Scientist: Which surface of the target, a universal stress protein from a Planctomycetota bacterium, does this nanobody cover? Here are the sequences, each numbered sequentially along its chain, with no antibody numbering scheme.

Target: MFSRILVPVDFSPKNERAIATAREMARGKPKGRVTLLHVIEPVEGEWDKELEGFYEKLESRAANEMTRLMESLGDGDFKAESVIVVGNRLKEIVQRAGDHDLVILSSHPIALDDPQRGGLTVSYRAAILAPCPVLLVK

Starting binder: EVQLVESGGGLVQTGDSLRLSCAASGSTSGIYDSAWFRQAPGKQRELVARVDFNDKPSYADFAKVRFTISRDTAKQTVYLQMSSLRPEDTAVYYCAVRRSARPYWGQGTQVTVSS

The predicted pose of the binder on its target:
């Protein structure tokens, strides 16, 4: 159970616990798969070719960060892979969840004394919309 | 590598409607931005309509009332519904998408609107 695990990452320190959890769940499962996903969201605006170099640099930096996270994920008899895409973060997570049996998300606690947090994070919205089980790691 | 194939163009009369289709194939995962452009003879290519990464449509001023863009991600297809066509809409219509930082373009489909 839970053999195809998706872990969205933003390269912040909170990803460390999500990755560690994915590693532990996949440990000892030779047919297991852990996919780290990073989504670069485009800047809103007109169709503008001048930003191509900018996004190429963002993709290159994301690839370097992903290499470090892939090393920390390690080799535990499961397949490890990574995906970097440009697009809508929520849509990419929800769509790819359809091909996985677990999504592990980094999460922030919602402060009970801050009602302005009603604009839910991508983590909470993905948990509601994903077509597979979701584990929120705090 | 993304390949785009436009269809639905042709010769029509003023006032007619047409629906253009743009089917994407190849490595279509990660397409996040889709648009229709047009180019009339002797003119520069101009944006007609766009659907951005948030699925928000936007239009050139000449298209706001008469044209509708939509996107079907399950079919990897982008549509342009054109109504109340006029002779000045005569142009080659091109589909474009962005995947990663790179734009991809179709070969175009001719729309000719006769008086």
């Amino acid at each position: 159970m839970f053999s195809r695990i998706l872990v969205p990452v933003d390269f912040s320190p909170k990803n460390e616990r999500a990755i560690a959890t994915a590693r532990e769940m996949a440990r000892g499962k030779p047919k297991g798969r852990v996919t780290l996903l990073h989504v670069i969201e485009p800047v809103e605006g007109e169709w503008d070719k001048e930003l191509e170099g900018f996004y190429e640099k963002l993709e290159s930096r994301a690839a370097n960060e992903m290499t470090r996270l892939m090393e920390s994920l390690g080799d535990g008899d499961f397949k490890a892979e990574s995906v970097i895409v440009v697009g809508n973060r929520l849509k990419e997570i929800v769509q790819r969840a359809g091909d996985h049996d677990l999504v592990i998300l980094s999460s922030h606690p919602i402060a009970l004394d801050d009602p302005q947090r009603g604009g839910l994070t991508v983590s909470y919205r993905a948990a509601i919309l994903a077509p597979c089980p979701v584990l929120l790691v705090k | 590598e993304v390949q785009l194939v436009e269809s639905g163009g042709g010769l029509v009369q003023t006032g007619d409607s047409l629906r253009l289709s743009c089917a994407a194939s190849g490595s279509t995962s990660g397409i996040y931005d889709s648009a229709w452009f047009r180019q009339a003879p002797g003119k520069q290519r101009e944006l007609v309509a766009r659907v951005d990464f948030n699925d928000k449509p936007s239009y050139a001023d000449f298209a706001k009332v008469r044209f509708t863009i939509s996107r079907d991600t399950a079919k990897q297809t982008v549509y342009l519904q054109m109504s109340s066509l006029r002779p000045e809409d005569t142009a080659v219509y091109y589909c474009a998408v962005r995947r990663s930082a790179r734009p991809y373009w179709g070969q175009g489909t001719q729309v000719t609107v006769s008086s």

Colleague: It covers a target loop that includes Pro42, Glu44 and Trp47, the following helix with Tyr55 and Glu59, and a neighbouring stretch from Val86 to Lys91. The patch mixes hydrophobic groups with charged ones, many of them acidic. All the structures and binding effects here are computed, and none is measured.

Scientist: What does Phe53→Tyr + Ala101→Arg do to the binder?

Colleague: The pair is predicted to be deleterious, so the starting design stays. The binder's Phe53, in CDR2, lies against the target's Pro42, Glu44 and Asn88, while its Ala101, in CDR3, rests on the target's Tyr55. The variant has no reliable modelled placement. The added hydroxyl or the long, charged arginine may fit poorly, but their effects cannot be separated.

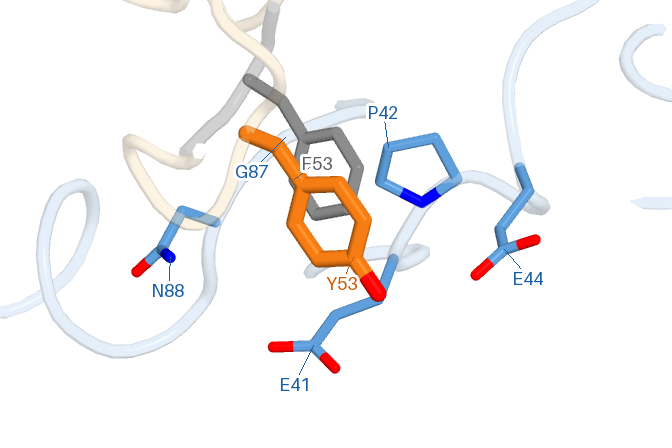
Phe53→Tyr near the target's Pro42, Glu44 and Asn88, with the old side chain in gray, the new one in orange and target residues in blue. Throughout, dashed lines are the polar contacts of just the one model drawn; a bond that most other predictions lack is treated as absent in the text.

Scientist: And Arg98→Phe, in CDR3?

Colleague: Computed binding goes down sharply, and the substitution is dropped. The binder's Arg98 lies against the target's Trp47, whereas with phenylalanine the complex becomes uncertain. Two aromatic rings can pair well, but arginine offers a flexible chain and a flat, positive tip that suits a tryptophan face. A rigid, neutral ring probably cannot take its place here.

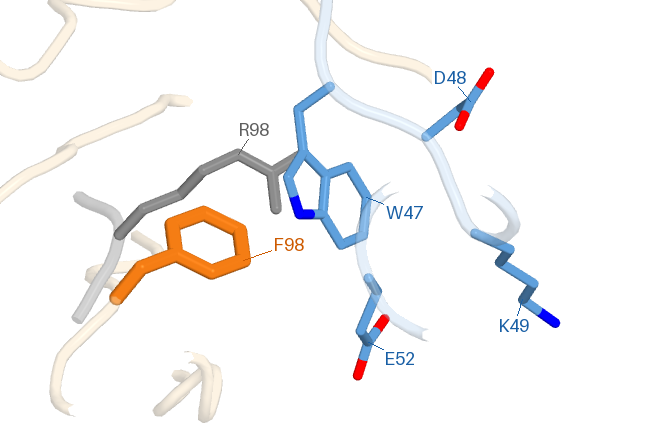
Arg98→Phe beside the target's Trp47, Asp48, Lys49 and Glu52.

Scientist: How does Ser100→Gly fare, in the same loop?

Colleague: It is predicted to be beneficial, and this variant becomes the best design so far. The binder's Ser100 forms a hydrogen bond with the target's Glu59, while glycine only grazes Glu59 and Val86. Next door, the binder's Ala101 gains contact with the target's Glu56. Having no side chain may let CDR3 settle better against the helix, which could outweigh the lost bond.

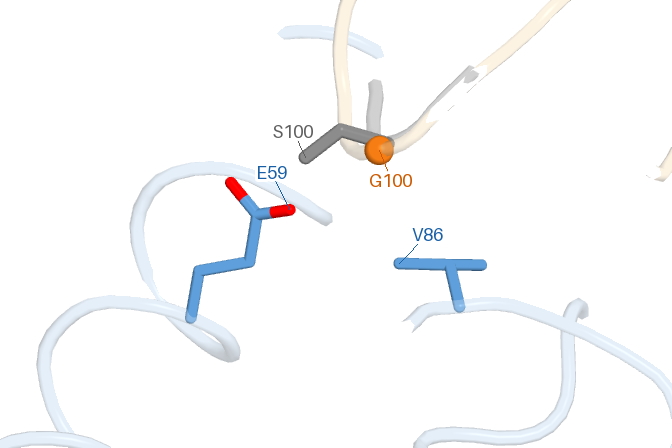
Ser100→Gly with the target's Glu59 and Val86.

Scientist: With Gly100 in place, what about Phe53→Tyr + Arg98→Val?

Colleague: Predicted affinity falls steeply, and neither substitution is kept. In the best design so far, the binder's Phe53 holds its earlier contacts, and its Arg98 both leans on the target's Trp47 and hydrogen-bonds to the backbone of Asp48. No dependable arrangement emerges for the variant. Valine has neither arginine's reach nor its hydrogen-bonding tip, although the tyrosine may share the blame.

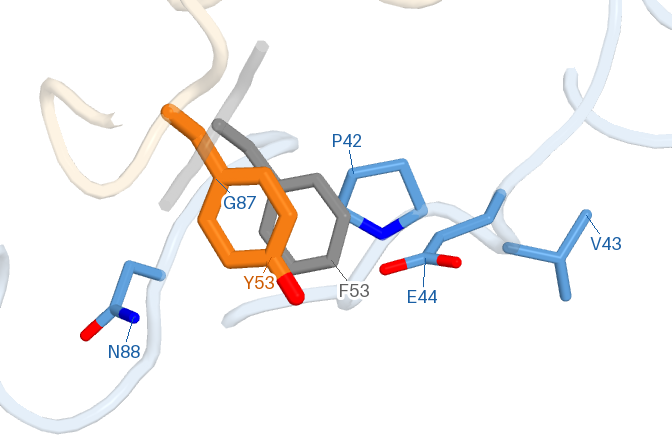
Phe53→Tyr among the target's Pro42, Val43, Glu44, Gly87 and Asn88.

Scientist: What happens with Phe53→Trp?

Colleague: That is predicted to be neutral, so the binder keeps Phe53 for now. Tryptophan still covers the target's Pro42 and Glu44, but picks up Val43 in place of Asn88. The loop seems to have room for the larger ring, with one contact roughly paying for the other.

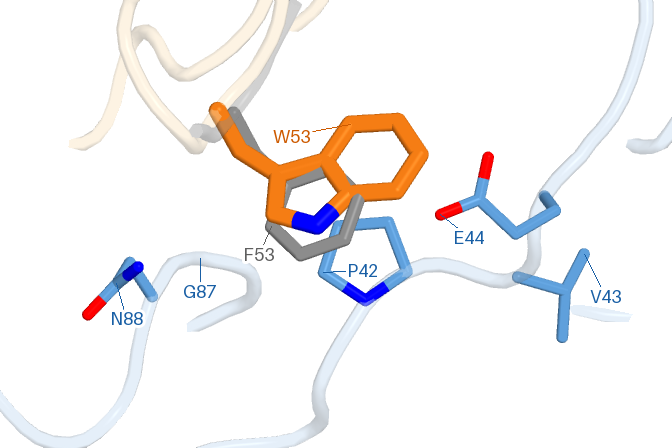
Phe53→Trp among the target's Pro42, Val43, Glu44, Gly87 and Asn88.

Scientist: How does Arg98→Phe behave in the Gly100 design?

Colleague: It is predicted to be very harmful here too, and Arg98 stays. Arginine's contact with the target's Trp47 and its bond to the Asp48 backbone give way to a complex that cannot be modelled with confidence. A phenyl ring cannot donate that hydrogen bond, and Gly100 apparently does not help it fit.

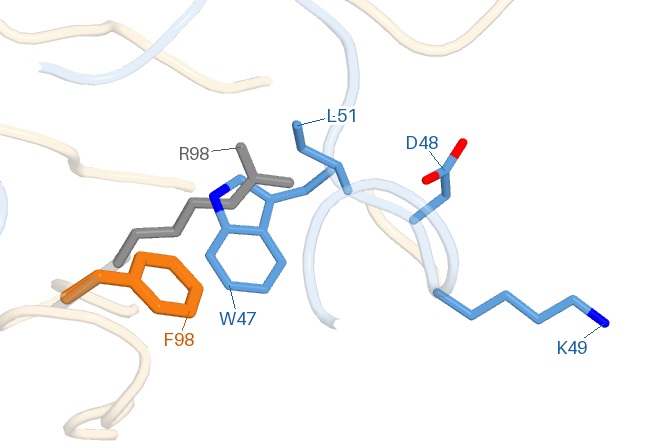
Arg98→Phe near the target's Trp47, Asp48, Lys49 and Leu51.

Scientist: What comes of Ser34→Glu + Phe53→Trp?

Colleague: Computed binding goes up, and both substitutions enter the best design so far. The binder's Trp53 again lies over the target's Pro42, Val43 and Glu44. Position 34, in CDR1, only brushes the target's Trp47 as either serine or glutamate, and the binder's Arg50 loses its contact with that ring. Since Trp53 alone is predicted to be neutral, Glu34 appears to matter, by itself or together with it. The contacts do not explain the gain.

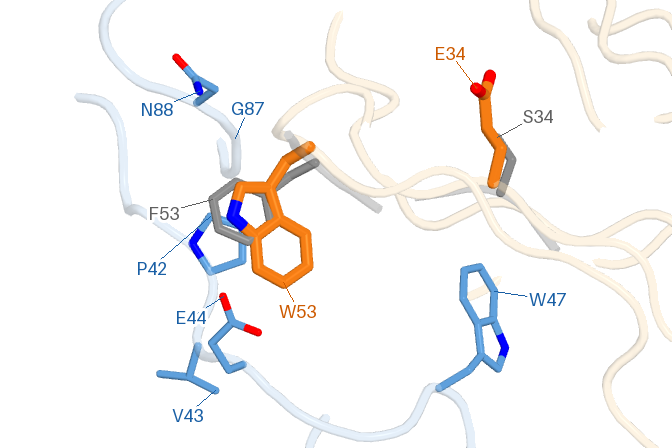
Ser34→Glu + Phe53→Trp with the target's Pro42, Val43, Glu44, Trp47 and Asn88.

Scientist: And Tyr32→Ile + Asp33→Asn, both in CDR1?

Colleague: Together they are predicted to be strongly deleterious, and they are discarded. The binder's Tyr32 spreads across the target's Pro42, Val86 and Gly87, and its Asp33 sits against Trp47. The variant's position on the target is unresolved. Isoleucine lacks the broad ring that spans those residues, and asparagine removes a negative charge, so either change could be responsible.

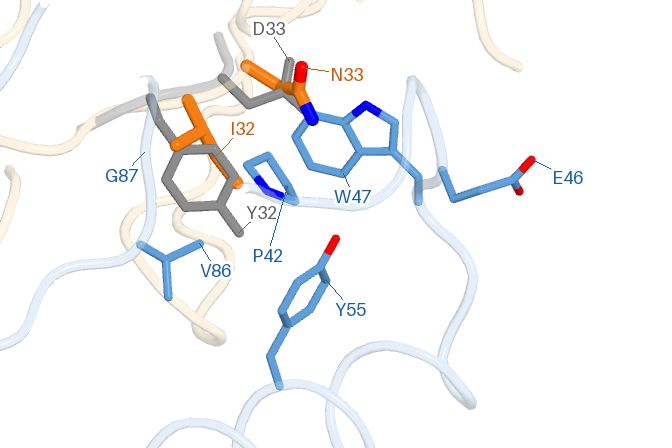
Tyr32→Ile + Asp33→Asn near the target's Pro42, Trp47, Val86 and Gly87.

Scientist: What is the result for Ala35→Ser + Gly100→Leu?

Colleague: There is a large fall in predicted affinity, so the best design so far is unchanged. The binder's Ala35 sets its methyl group against the target's Trp47, and its Gly100 skims Glu59 and Val86. The variant yields no trustworthy complex. Serine adds polarity beside the ring, and leucine adds bulk where there was no side chain. Both are plausible costs, and this variant isolates neither.

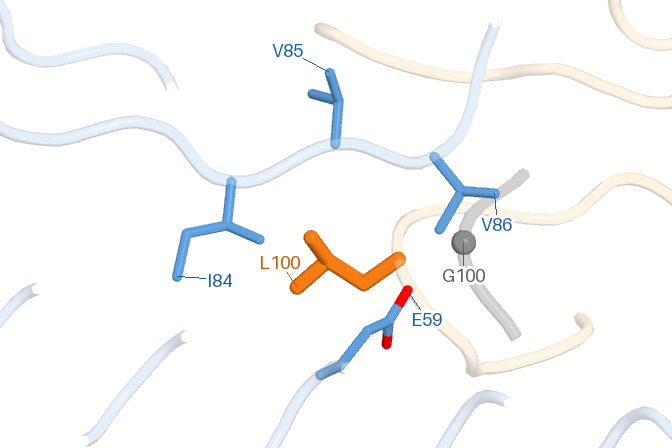
Gly100→Leu near the target's Glu59, Ile84, Val85 and Val86.

Scientist: What does Arg98→Phe do with Glu34 and Trp53 present?

Colleague: Once more computed binding goes far down, and arginine is retained. In this design the binder's Arg98 lies along the target's Trp47 and hydrogen-bonds to that residue's backbone. Phenylalanine again leaves the binding mode in doubt. Arginine's hydrogen bonding varies between designs while its contact with the ring persists, which suggests that the way it meets Trp47 matters most.

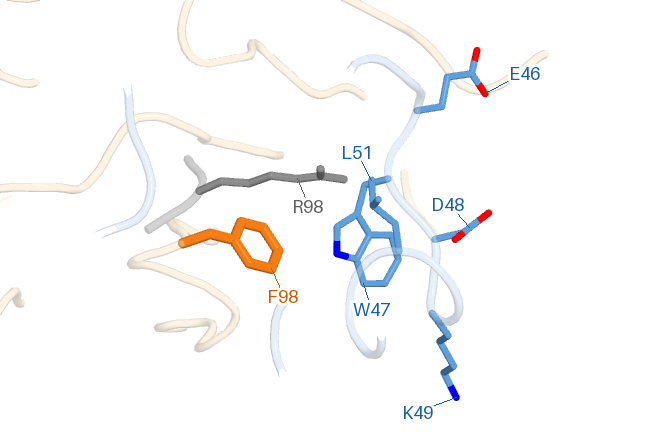
Arg98→Phe beside the target's Glu46, Trp47, Asp48, Lys49 and Leu51.

Scientist: How about Gly30→Ser, in CDR1?

Colleague: Predicted affinity rises, making this the best design so far. The binder's Gly30 has only faint contact with the target's Val86 and Glu92. Serine rests against Val85 and forms hydrogen bonds with Glu92 and Arg96. A hydroxyl can both donate and accept such bonds, so it plausibly suits a spot between an acid and a base.

Elsewhere in the binder, Asp33 gains a hydrogen bond to the target's Trp47 and Pro103 comes to lie against that residue, while Arg98 loses its bond to the backbone. These shifts may also shape the result.

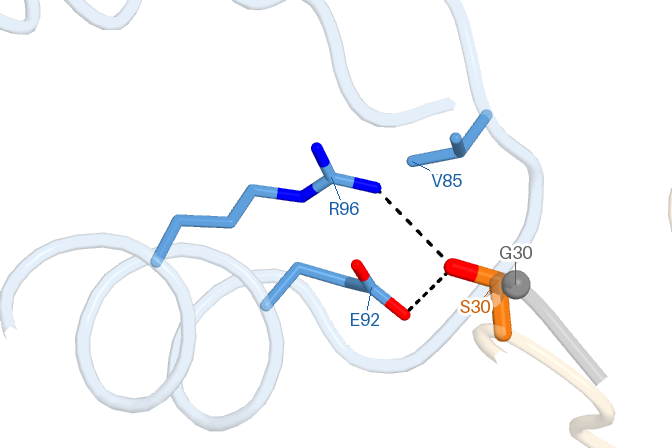
Gly30→Ser with the target's Val85, Glu92 and Arg96.

Scientist: Carrying Ser30 forward, what does Gly100→Phe give?

Colleague: It is predicted to be very harmful, so Gly100 remains. The binder's glycine passes lightly over the target's Glu59 and Val86, but with phenylalanine no convincing complex is found. The large ring probably has nowhere to go without displacing CDR3.

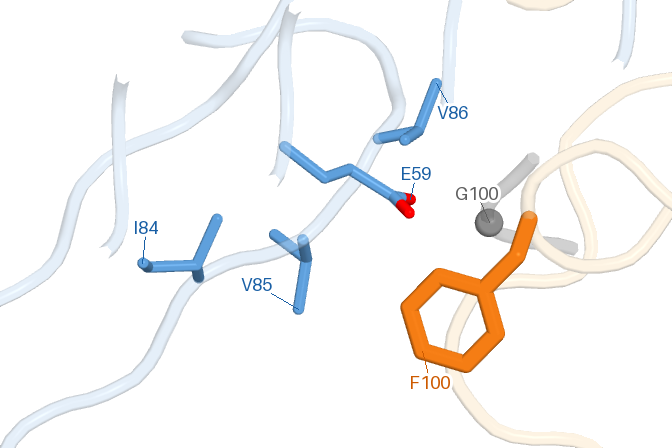
Gly100→Phe near the target's Glu59, Ile84, Val85 and Val86.

Scientist: And Gly100→Ala?

Colleague: Computed binding drops a long way, and glycine stays again. Alanine keeps a light contact with the target's Glu59 but none with Val86, and the binder's Asp33 loses its hydrogen bond to the target's Trp47. Those small changes do not fully explain so large an effect. Glycine also comes out ahead of serine and phenylalanine, so I infer that the loop prefers either no side chain here or a backbone shape that glycine adopts most easily.

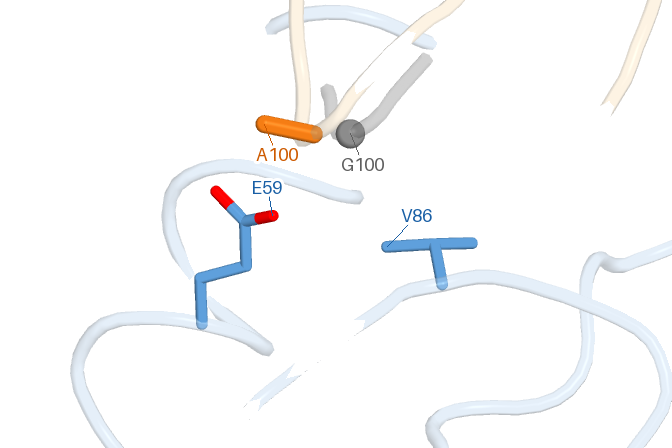
Gly100→Ala with the target's Glu59 and Val86.

Scientist: What about Arg98→Phe + Pro103→Ala, both in CDR3?

Colleague: This combination is predicted to be highly deleterious and is not adopted. The binder's Arg98 and Pro103 both press on the target's Trp47, and Pro103 also meets Glu52. The variant cannot be placed reliably. Alanine gives up proline's ring and stiffness, but Arg98→Phe alone has a similarly large predicted cost in earlier designs, so this says little about position 103.

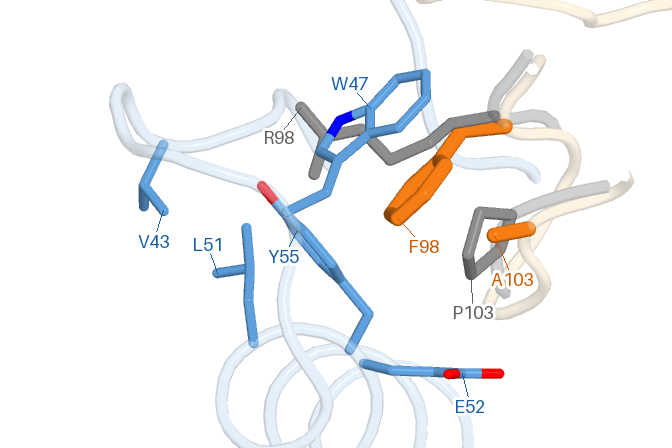
Arg98→Phe + Pro103→Ala near the target's Trp47, Leu51, Glu52 and Tyr55.

Scientist: How does Trp53→Phe + Arg98→Phe turn out?

Colleague: Predicted affinity falls heavily, leaving the best design so far as it is. The binder's Trp53 covers the target's Pro42, Val43 and Glu44, and its Arg98 flanks Trp47, but the variant's contacts are too uncertain to describe. The two aromatics at position 53 compare about equally in an earlier design, so losing Arg98 is the likelier cause.

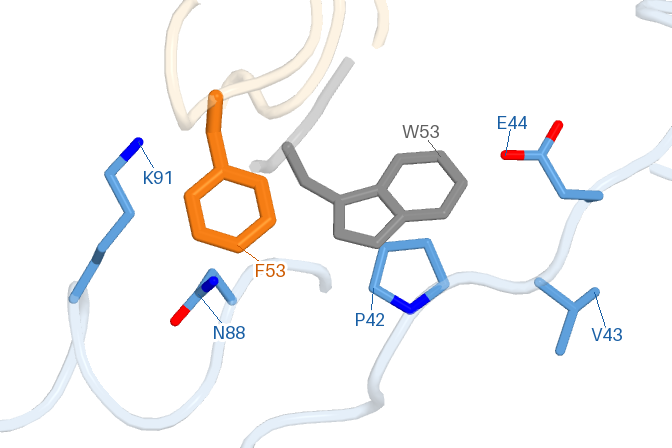
Trp53→Phe, with the variant laid onto the earlier design's pose, near the target's Pro42, Val43, Glu44, Asn88 and Lys91.

Scientist: And Asp33→Phe?

Colleague: It is predicted to be strongly harmful, and Asp33 is kept. The binder's aspartate both touches the target's Trp47 and hydrogen-bonds to it. Phenylalanine preserves the contact but cannot form the bond. This side of Trp47 seems to prefer a compact, polar acceptor to a bulky hydrophobic neighbour.

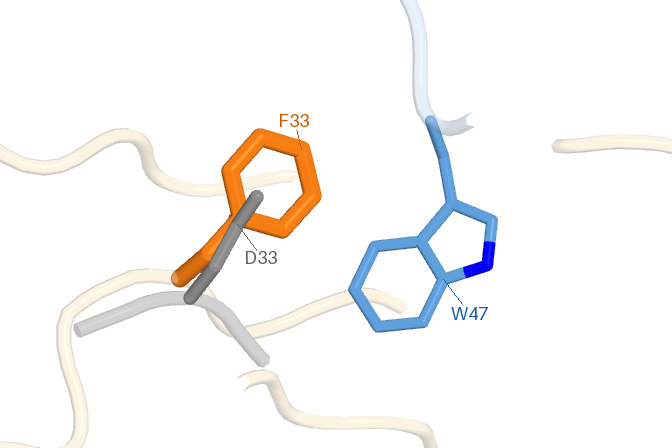
Asp33→Phe beside the target's Trp47.

Scientist: Which design is best overall?

Colleague: The one carrying Gly30→Ser + Ser34→Glu + Phe53→Trp + Ser100→Gly. Its computed binding is far better than the starting design's, and its interface is modelled with confidence.

Final binder: EVQLVESGGGLVQTGDSLRLSCAASGSTSSIYDEAWFRQAPGKQRELVARVDWNDKPSYADFAKVRFTISRDTAKQTVYLQMSSLRPEDTAVYYCAVRRGARPYWGQGTQVTVSS

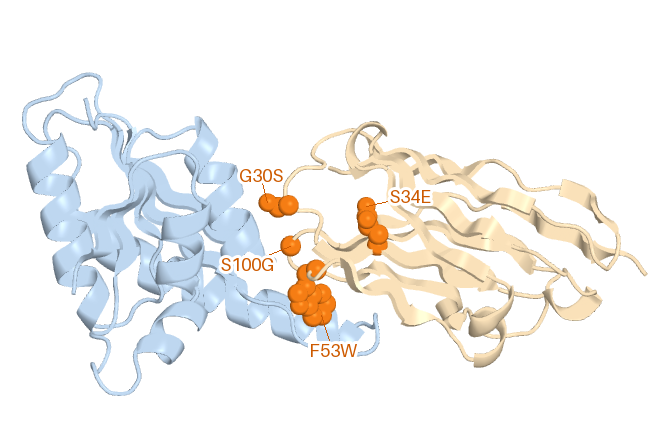
The whole final complex, with the target in pale blue, the binder in pale orange and the side chains that differ from the start as orange spheres.

Scientist: So what does this target want from a binder?

Colleague: The predictions favor surrounding the target's Trp47, which the binder does with Asp33, Ala35, the framework residue Phe37, Ala96, Arg98 and Pro103. Within that group, single substitutions support arginine at 98 and a small hydrogen-bond acceptor at 33.

Around that centre, they favor serine at binder position 30, reaching the target's Glu92 and Arg96, and glycine at 100, beside the target's Glu59. Phenylalanine or tryptophan at binder position 53 suits the target's Pro42 loop, and Glu34 is favored in company with Trp53, for unclear reasons.

The final model also has the binder's Tyr32 across the target's Pro42, Val86 and Gly87, and its Asn54 hydrogen-bonded to the target's Asn88. Salt bridges join the binder's Arg50, Asp55 and Arg102 to the target's Glu44, Lys91 and Glu56, respectively. None of these binder positions is varied alone, so their weight is unknown.

The predictions argue against phenylalanine at binder positions 33 and 98, and against adding even a small side chain at 100. On this surface, a larger hydrophobic group is no guarantee of a better fit.